# Reviewing nanobody variants against a DUF1832 protein

Target, a DUF1832 domain-containing protein from Bacillales: MANKKMNLSKTGKELLENAINSLDLDRPLVIKIALAKGLAYNGEFEFNTDSTPKWPIPEGIIKNNEYLMFKHIIINNLQKTIEDQEVSTYMLHYLEKGLRVIDSVIKEKNSLEDSRFVIL

Starting nanobody: QVQLQESGGGLVQPGGSLRLSCAASGFTFGFSLDYWVRQAPEKGLEWVSTIFDGDSDTYYKDSVKGRFTVSRDNAKNTLYLQMNSLKPEDAAQYYCAKMYLDGGPGGSGFDSRGQGTQVTVSS

Structure prediction before any mutation:
Amino acid sequence: MANKKMNLSKTGKELLENAINSLDLDRPLVIKIALAKGLAYNGEFEFNTDSTPKWPIPEGIIKNNEYLMFKHIIINNLQKTIEDQEVSTYMLHYLEKGLRVIDSVIKEKNSLEDSRFVIL
Amino acid sequence: QVQLQESGGGLVQPGGSLRLSCAASGFTFGFSLDYWVRQAPEKGLEWVSTIFDGDSDTYYKDSVKGRFTVSRDNAKNTLYLQMNSLKPEDAAQYYCAKMYLDGGPGGSGFDSRGQGTQVTVSS
């Protein structure tokens, strides 16, 4: 199964750490939330993931049936089939996008001290 | 749309147990992440536990690990939080919430959150 090759950009890692700290949530959960937010968000973010260093995401976070589920959702979003070796590339894209969605909510809520609304 | 209703709160002594329920009604489709959060008086919302619909992966705030258990009954469309060995710091209004992973048009965040259920632990 080819879901273990996701390496976050420098910015992606920084956003992940900020989200973990701001939301007081476990890292694996934040990654799954970010992936879900990226898949659900209809807008576009312009971001560059060609930075160094990159940060590998541990293999056990996305389980086999979750991988198949996310692959299905990605295919529906793209309206085309994708090969298994492409899945992790798309998942990384949506994860990077979702981290930016979460970050924008955290920044909006910081003046009201209610960063929990990212999850709600 | 989905509506959530929490129940099962109450008054217990330290060391006691409660089981919270969160019944979902309305049209529900696809996979979800289900959460318990809580809010103590004059404090912000605090995440407690999450269950992932797929493989039933569960996640807990460190302070509740080993004492709280989150679970689902998909036939009843109900989320549970079993709380054992309750402490005064667990006293709060508890809310459940649900985030769908499958294809909502522009969904960003939870679809709904109920009114909550109060847990009080005598000091």
């Amino acid at each position: 199964m080819a879901n273990k090759k996701m390496n976050l950009s420098k910015t992606g890692k920084e956003l992940l750490e900020n989200a973990i700290n701001s939301l007081d949530l476990d890292r694996p959960l934040v990654i799954k939330i970010a992936l879900a937010k990226g898949l659900a968000y209809n807008g576009e973010f312009e971001f560059n993931t060609d930075s160094t260093p990159k940060w590998p995401i541990p293999e056990g976070i996305i389980k086999n049936n979750e991988y198949l589920m996310f692959k299905h959702i990605i295919i529906n979003n793209l309206q085309k089939t994708i090969e298994d070796q492409e899945v992790s590339t798309y998942m990384l894209h949506y994860l990077e996008k979702g981290l930016r969605v979460i970050d924008s909510v955290i920044k909006e809520k910081n003046s009201l001290e209610d960063s929990r609304f990212v999850i709600l | 749309q989905v509506q959530l209703q929490e129940s099962g709160g109450g008054l217990v002594q330290p060391g006691g147990s409660l089981r919270l329920s969160c019944a979902a009604s309305g049209f529900t489709f696809g996979f979800s992440l289900d959460y318990w959060v809580r809010q103590a008086p004059e404090k912000g919302l605090e995440w407690v536990s999450t269950i992932f619909d797929g493989d039933s992966d569960t996640y807990y705030k460190d302070s509740v690990k080993g004492r709280f258990t989150v679970s689902r009954d998909n036939a009843k469309n109900t989320l549970y939080l079993q709380m054992n060995s309750l402490k005064p710091e667990d006293a709060a209004q508890y809310y459940c919430a649900k985030m769908y992973l499958d294809g909502g048009p522009g969904g960003s965040g939870f679809d709904s959150r109920g009114q909550g259920t109060q847990v009080t632990v005598s000091s």

The target site is mostly helical. It offers nonpolar side chains, including Leu29, Ile33, Ala36, Met69, Phe70 and Ile73, among charged ones such as Asp26, Lys32, Lys37 and Glu66.

All structures and binding effects here are computed, and none is measured. Numbering runs sequentially along each chain and follows no antibody scheme. Each step alters the incumbent, the best nanobody so far. The starting design has no reliable placement on the target, so its contacts are unknown.

## 1. Lysine in place of Leu101

This replacement puts a positive charge at a nonpolar CDR3 position. Checked computationally, it looks like a downgrade. The variant has no dependable pose either, so contacts cannot explain why.

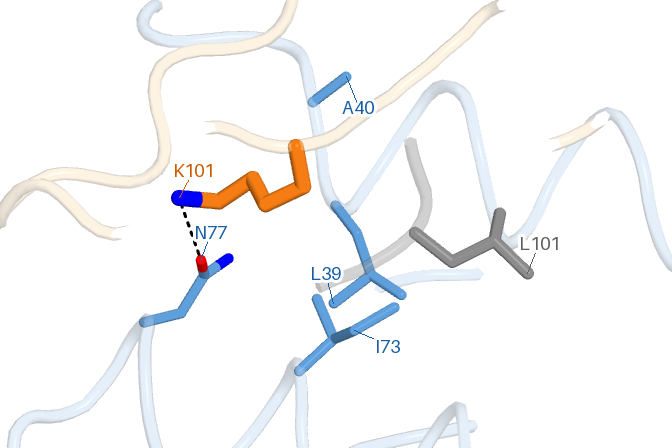
Lysine in place of Leu101 near target Ala40 and Ile73, with the old binder overlaid on the new pose (old side chain gray, new orange, target residues blue). Throughout, dashed lines are the polar contacts of just the one model drawn; some don't hold up in repeat predictions, and the text doesn't count them.

## 2. Lysine in place of Phe52

Grafting lysine onto the incumbent at this aromatic CDR2 position loosens its predicted grip. The pose remains uncertain, and either the lost ring or the added charge could be responsible.

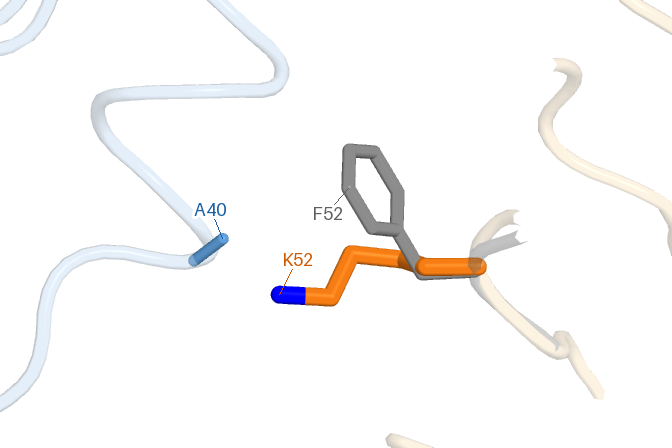
Lysine in place of Phe52 near target Ala40, with the old binder overlaid on the new pose.

## 3. Aspartate in place of Gly54

Adding an acidic side chain at this CDR2 glycine is predicted to be roughly binding-neutral. Glycine's flexibility seems dispensable here, but the incumbent stays.

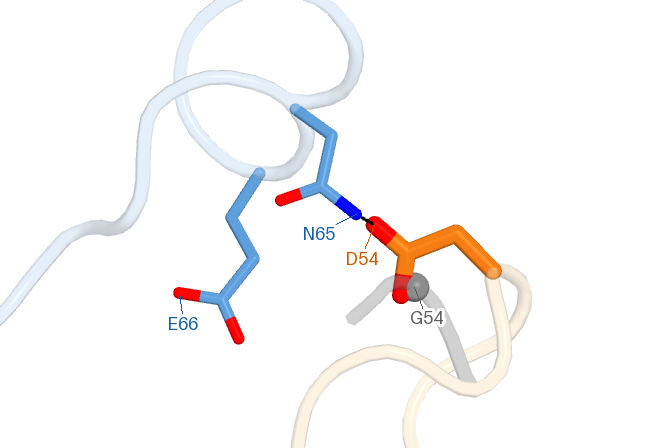
Aspartate in place of Gly54, with target Asn65 and Glu66.

## 4. Arginine in place of Phe52

When introduced into CDR2, arginine, with its flat, charged tip, impairs modelled binding. No contacts can be assigned, but the agreement with lysine suggests that phenylalanine suits this position better than a long cation.

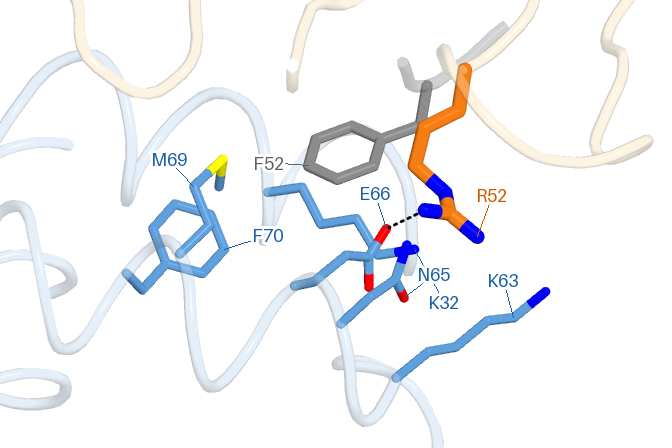
Arginine in place of Phe52, with target Lys32, Glu66, Met69 and Phe70.

## 5. Tryptophan in place of Phe52, phenylalanine in place of Tyr59

One CDR2 ring grows and another loses its hydroxyl. The binder with both replacements is expected to bind less avidly than the incumbent. Aromatic character alone seems insufficient, though the two effects cannot be separated.

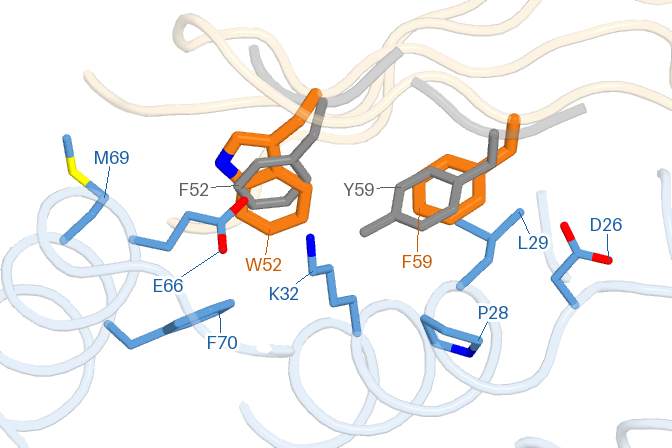
Tryptophan and phenylalanine in place of Phe52 and Tyr59, with target Leu29, Lys32 and Phe70.

## 6. Arginine in place of Tyr35, tyrosine in place of Leu101

CDR1 trades a ring for a charge while CDR3 gains a ring. In the calculation, the pair looks like a downgrade. Without a settled pose, the cause stays open.

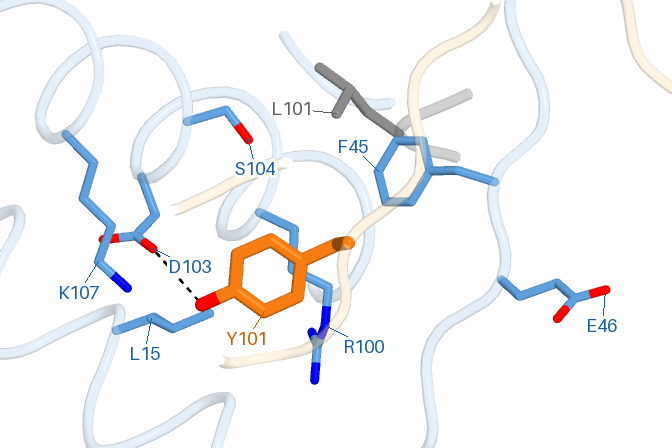
Tyrosine in place of Leu101 near target Phe45 and Arg100, with the old binder overlaid on the new pose.

## 7. Methionine in place of Phe31

Grafting methionine onto the incumbent's CDR1 leaves its predicted grip about the same. A flexible nonpolar chain can apparently stand in for the ring, but the replacement is not adopted.

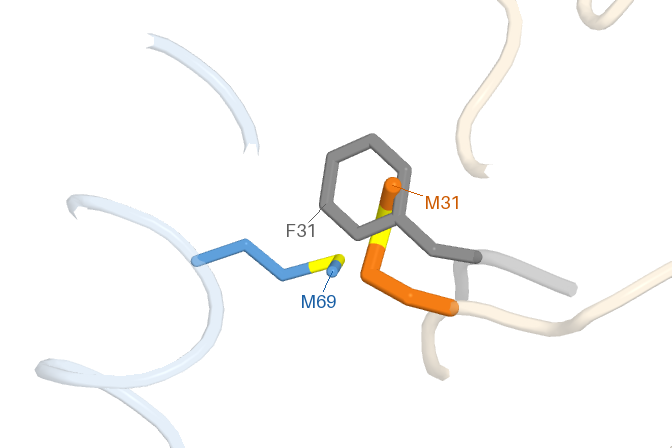
Methionine in place of Phe31, with target Met69.

## 8. Aspartate in place of Leu101

A short acid at this CDR3 position is a computed loss for binding. Since lysine also loses, leucine's nonpolar character probably matters more than the sign of any added charge.

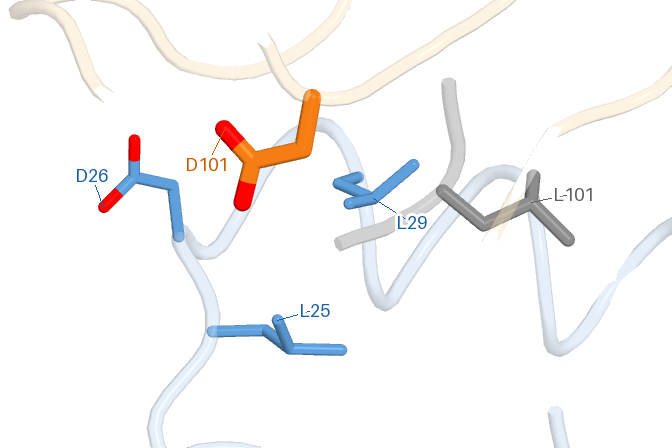
Aspartate in place of Leu101 near target Leu25, Asp26 and Leu29, with the old binder overlaid on the new pose.

## 9. Tyrosine in place of Leu33, aspartate in place of Tyr59

When introduced together, a ring in CDR1 and an acid in CDR2 impair predicted binding. No trustworthy pose emerges, and this step cannot show which replacement is at fault.

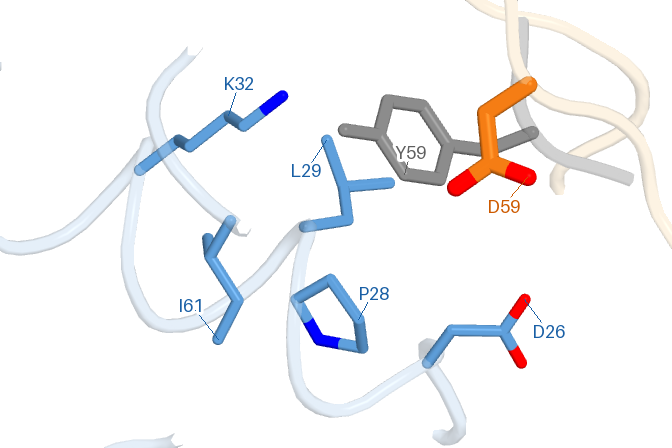
Aspartate in place of Tyr59, with target Asp26, Pro28, Leu29 and Lys32.

## 10. Glycine in place of Tyr35, leucine in place of Gly106

CDR1 loses a side chain and CDR3 acquires one. This binder is expected to bind less avidly than the incumbent. Both variants lacking the binder's Tyr35 lose, which hints at a role for it, although each carries a second replacement.

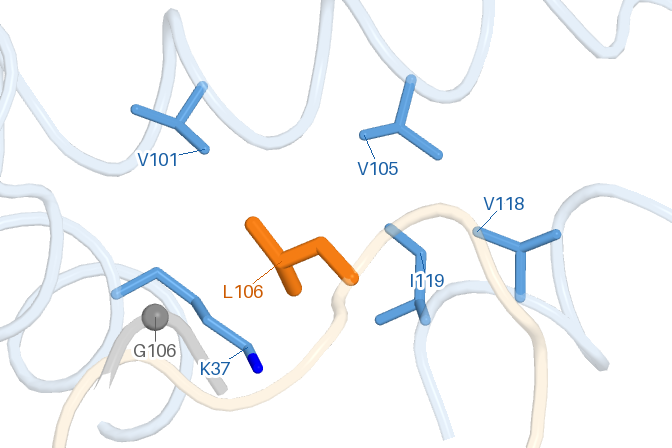
Leucine in place of Gly106 near target Lys37, Val118 and Ile119, with the old binder overlaid on the new pose.

## 11. Glutamate in place of Tyr59, isoleucine in place of Asp102

This step adds an acid to CDR2 and removes one from CDR3. Assessed by computation, it looks like a downgrade. The binder's placement is too uncertain to supply a reason.

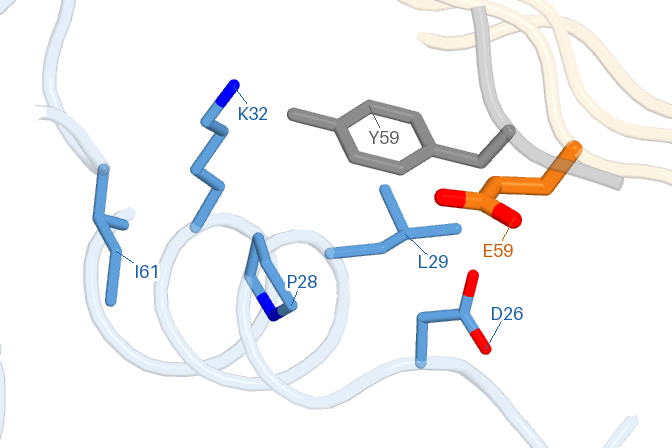
Glutamate in place of Tyr59, with target Asp26, Pro28, Leu29 and Lys32.

## 12. Glycine in place of Asp55

Putting glycine into the incumbent's CDR2 leaves its modelled grip essentially unchanged. The acid seems to contribute little in this background, and the incumbent stands.

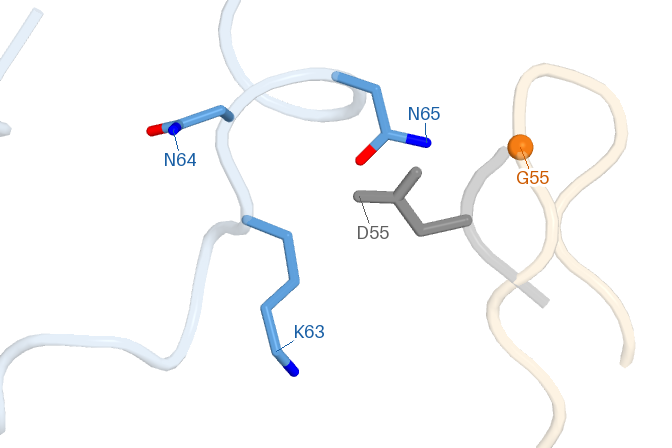
Glycine in place of Asp55, with target Lys63, Asn64 and Asn65.

## 13. Aspartate in place of Tyr59

Taken alone, this CDR2 replacement is a predicted loss for binding. It could therefore account for step 9, leaving the effect of tyrosine at binder position 33 unresolved.

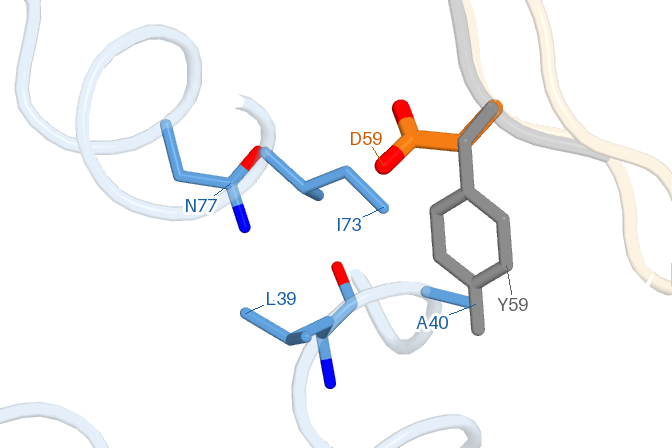
Aspartate in place of Tyr59 near target Ala40 and Ile73, with the old binder overlaid on the new pose.

## 14. Phenylalanine in place of Leu33

A CDR1 leucine with no known contacts gives way to an aromatic ring. When introduced into the starting design, phenylalanine greatly improves predicted binding, and this variant becomes the incumbent.

The nanobody now has a credible pose, with its Phe33 against target Leu29 and Lys32. The broad, rigid ring probably covers the target's leucine and the hydrocarbon stem of its lysine more fully than the smaller side chain can.

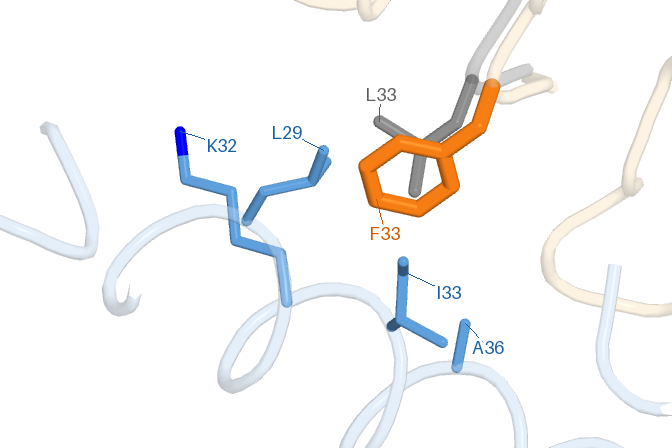
Phenylalanine in place of Leu33, with target Leu29, Lys32, Ile33 and Ala36.

## 15. Methionine in place of Phe31, asparagine in place of Asp53

The incumbent's Phe31 rests on target Met69, while its Asp53, in CDR2, makes no consistent contact. The binder with both replacements is expected to bind more avidly, and both are carried forward.

Its Met31 still meets target Met69, and its Asn53 finds no regular partner. Elsewhere, binder Phe52 leaves target Met69, and binder Asp55 no longer sits against target Glu66. Reduced repulsion between CDR2 and that glutamate is a plausible reason. Methionine's neutrality in step 7 fits this reading, but comes from a different background.

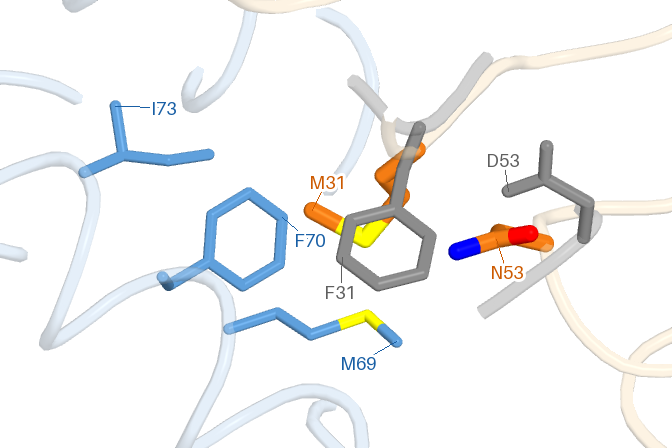
Methionine and asparagine in place of Phe31 and Asp53, with target Met69, Phe70 and Ile73.

## 16. Isoleucine in place of Tyr59

The incumbent's Tyr59 lies against target Pro28 and Leu29 and hydrogen-bonds to target Lys32. Checked computationally, isoleucine looks like a severe downgrade and is not kept.

The nanobody adopts a different pose, with its Ile59 on target Ala40 and Ile73. Tyrosine's combination of packing and hydrogen bonding likely helps hold the earlier orientation. That fits the losses in variants carrying aspartate, glutamate or phenylalanine here, none of which offers both ring and hydroxyl.

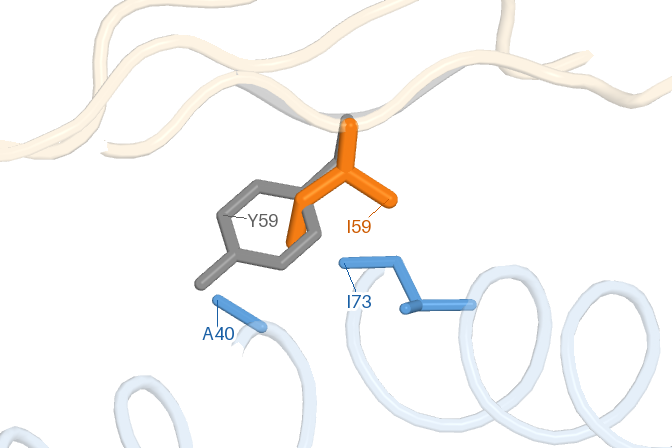
Isoleucine in place of Tyr59 near target Ala40 and Ile73, with the old binder overlaid on the new pose.

## 17. Tryptophan in place of Leu101, histidine in place of Asp102

In CDR3, Leu101 nestles against target Ala36, Phe70 and Ile73, while the binder's Asp102 has no lasting contact. Grafting both replacements onto the incumbent loosens its predicted grip, so neither is retained.

Binder Trp101 touches target Ala40 instead, and binder His102 stays unengaged. The binder's Met31 gains target Ala36, but its Tyr35 loses target Ile33. Tryptophan may be too bulky for leucine's niche, although histidine could share the blame.

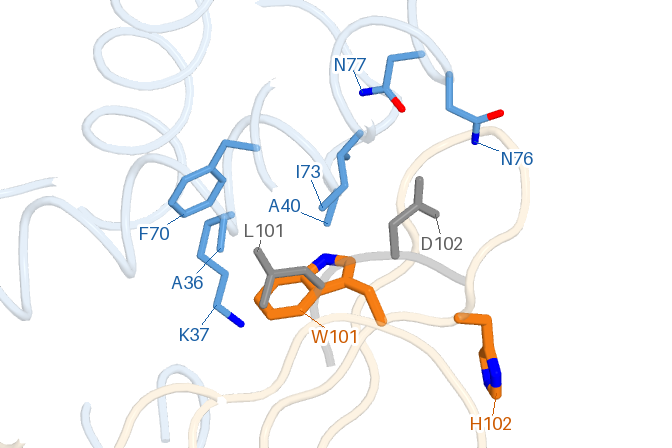
Tryptophan and histidine in place of Leu101 and Asp102, with target Ala36, Ala40, Phe70 and Ile73.

## 18. Phenylalanine in place of Met31, tyrosine in place of Met99

The incumbent's Met31 touches target Met69, and its Met99, in CDR3, touches target Ile33, Lys37 and Leu120. The paired replacement is a computed gain for binding and gives a new incumbent.

Binder Phe31 spans target Glu66 and Met69, binder Tyr99 keeps only target Lys37, and binder Tyr59 now also reaches target Asp26. The rings may seat the loops better overall, but neither replacement can be credited alone.

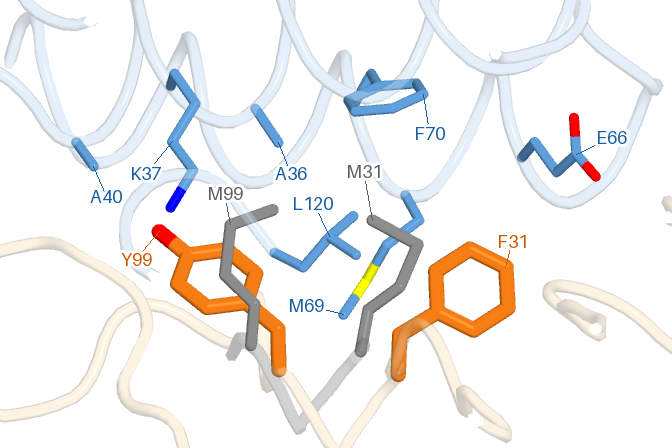
Phenylalanine and tyrosine in place of Met31 and Met99, with target Lys37, Glu66, Met69 and Leu120.

## The resulting design

The best design overall comes from step 18: QVQLQESGGGLVQPGGSLRLSCAASGFTFGFSFDYWVRQAPEKGLEWVSTIFNGDSDTYYKDSVKGRFTVSRDNAKNTLYLQMNSLKPEDAAQYYCAKYYLDGGPGGSGFDSRGQGTQVTVSS

It differs from the start by Phe33, Asn53 and Tyr99. Its predicted binding is far better, with moderate confidence in the modelled interface.

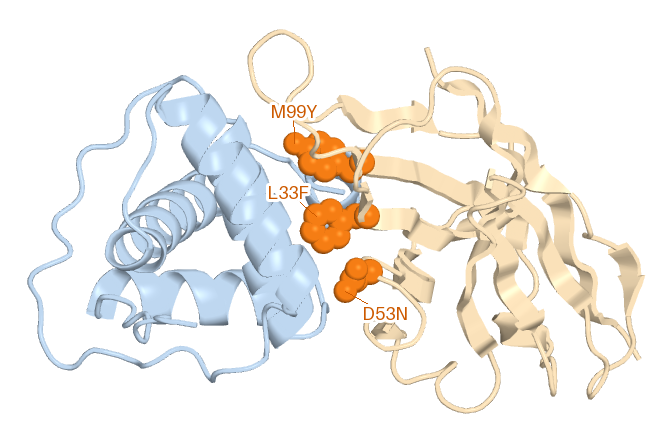
The final complex, with the target pale blue, the binder pale orange and side chains that differ from the start as orange spheres.

## What this target wants

The predictions favor aromatic residues against target Leu29 and Lys32. The strongest evidence supports phenylalanine at binder position 33 and a hydrogen-bonding tyrosine at 59. They also favor leucine at binder position 101, against target Ala36, Phe70 and Ile73, and phenylalanine at binder position 52, against target Lys32, Glu66 and Phe70.

Binder position 31 accepts phenylalanine or methionine beside target Met69. Support for the binder's Tyr99 and Asn53, the latter hydrogen-bonded to target Asn65 in the final model, comes only from paired replacements. That model also has untested contacts, including salt bridges from binder Asp57 and Lys61 to target Lys32 and Asp24, respectively, and framework Trp47 against target Leu25 and Leu29.

In the binder, the predictions argue against positive charge at 52, either charge at 101, and acids or isoleucine at 59. More tentatively, they discourage large rings at 101 and the removal of Tyr35.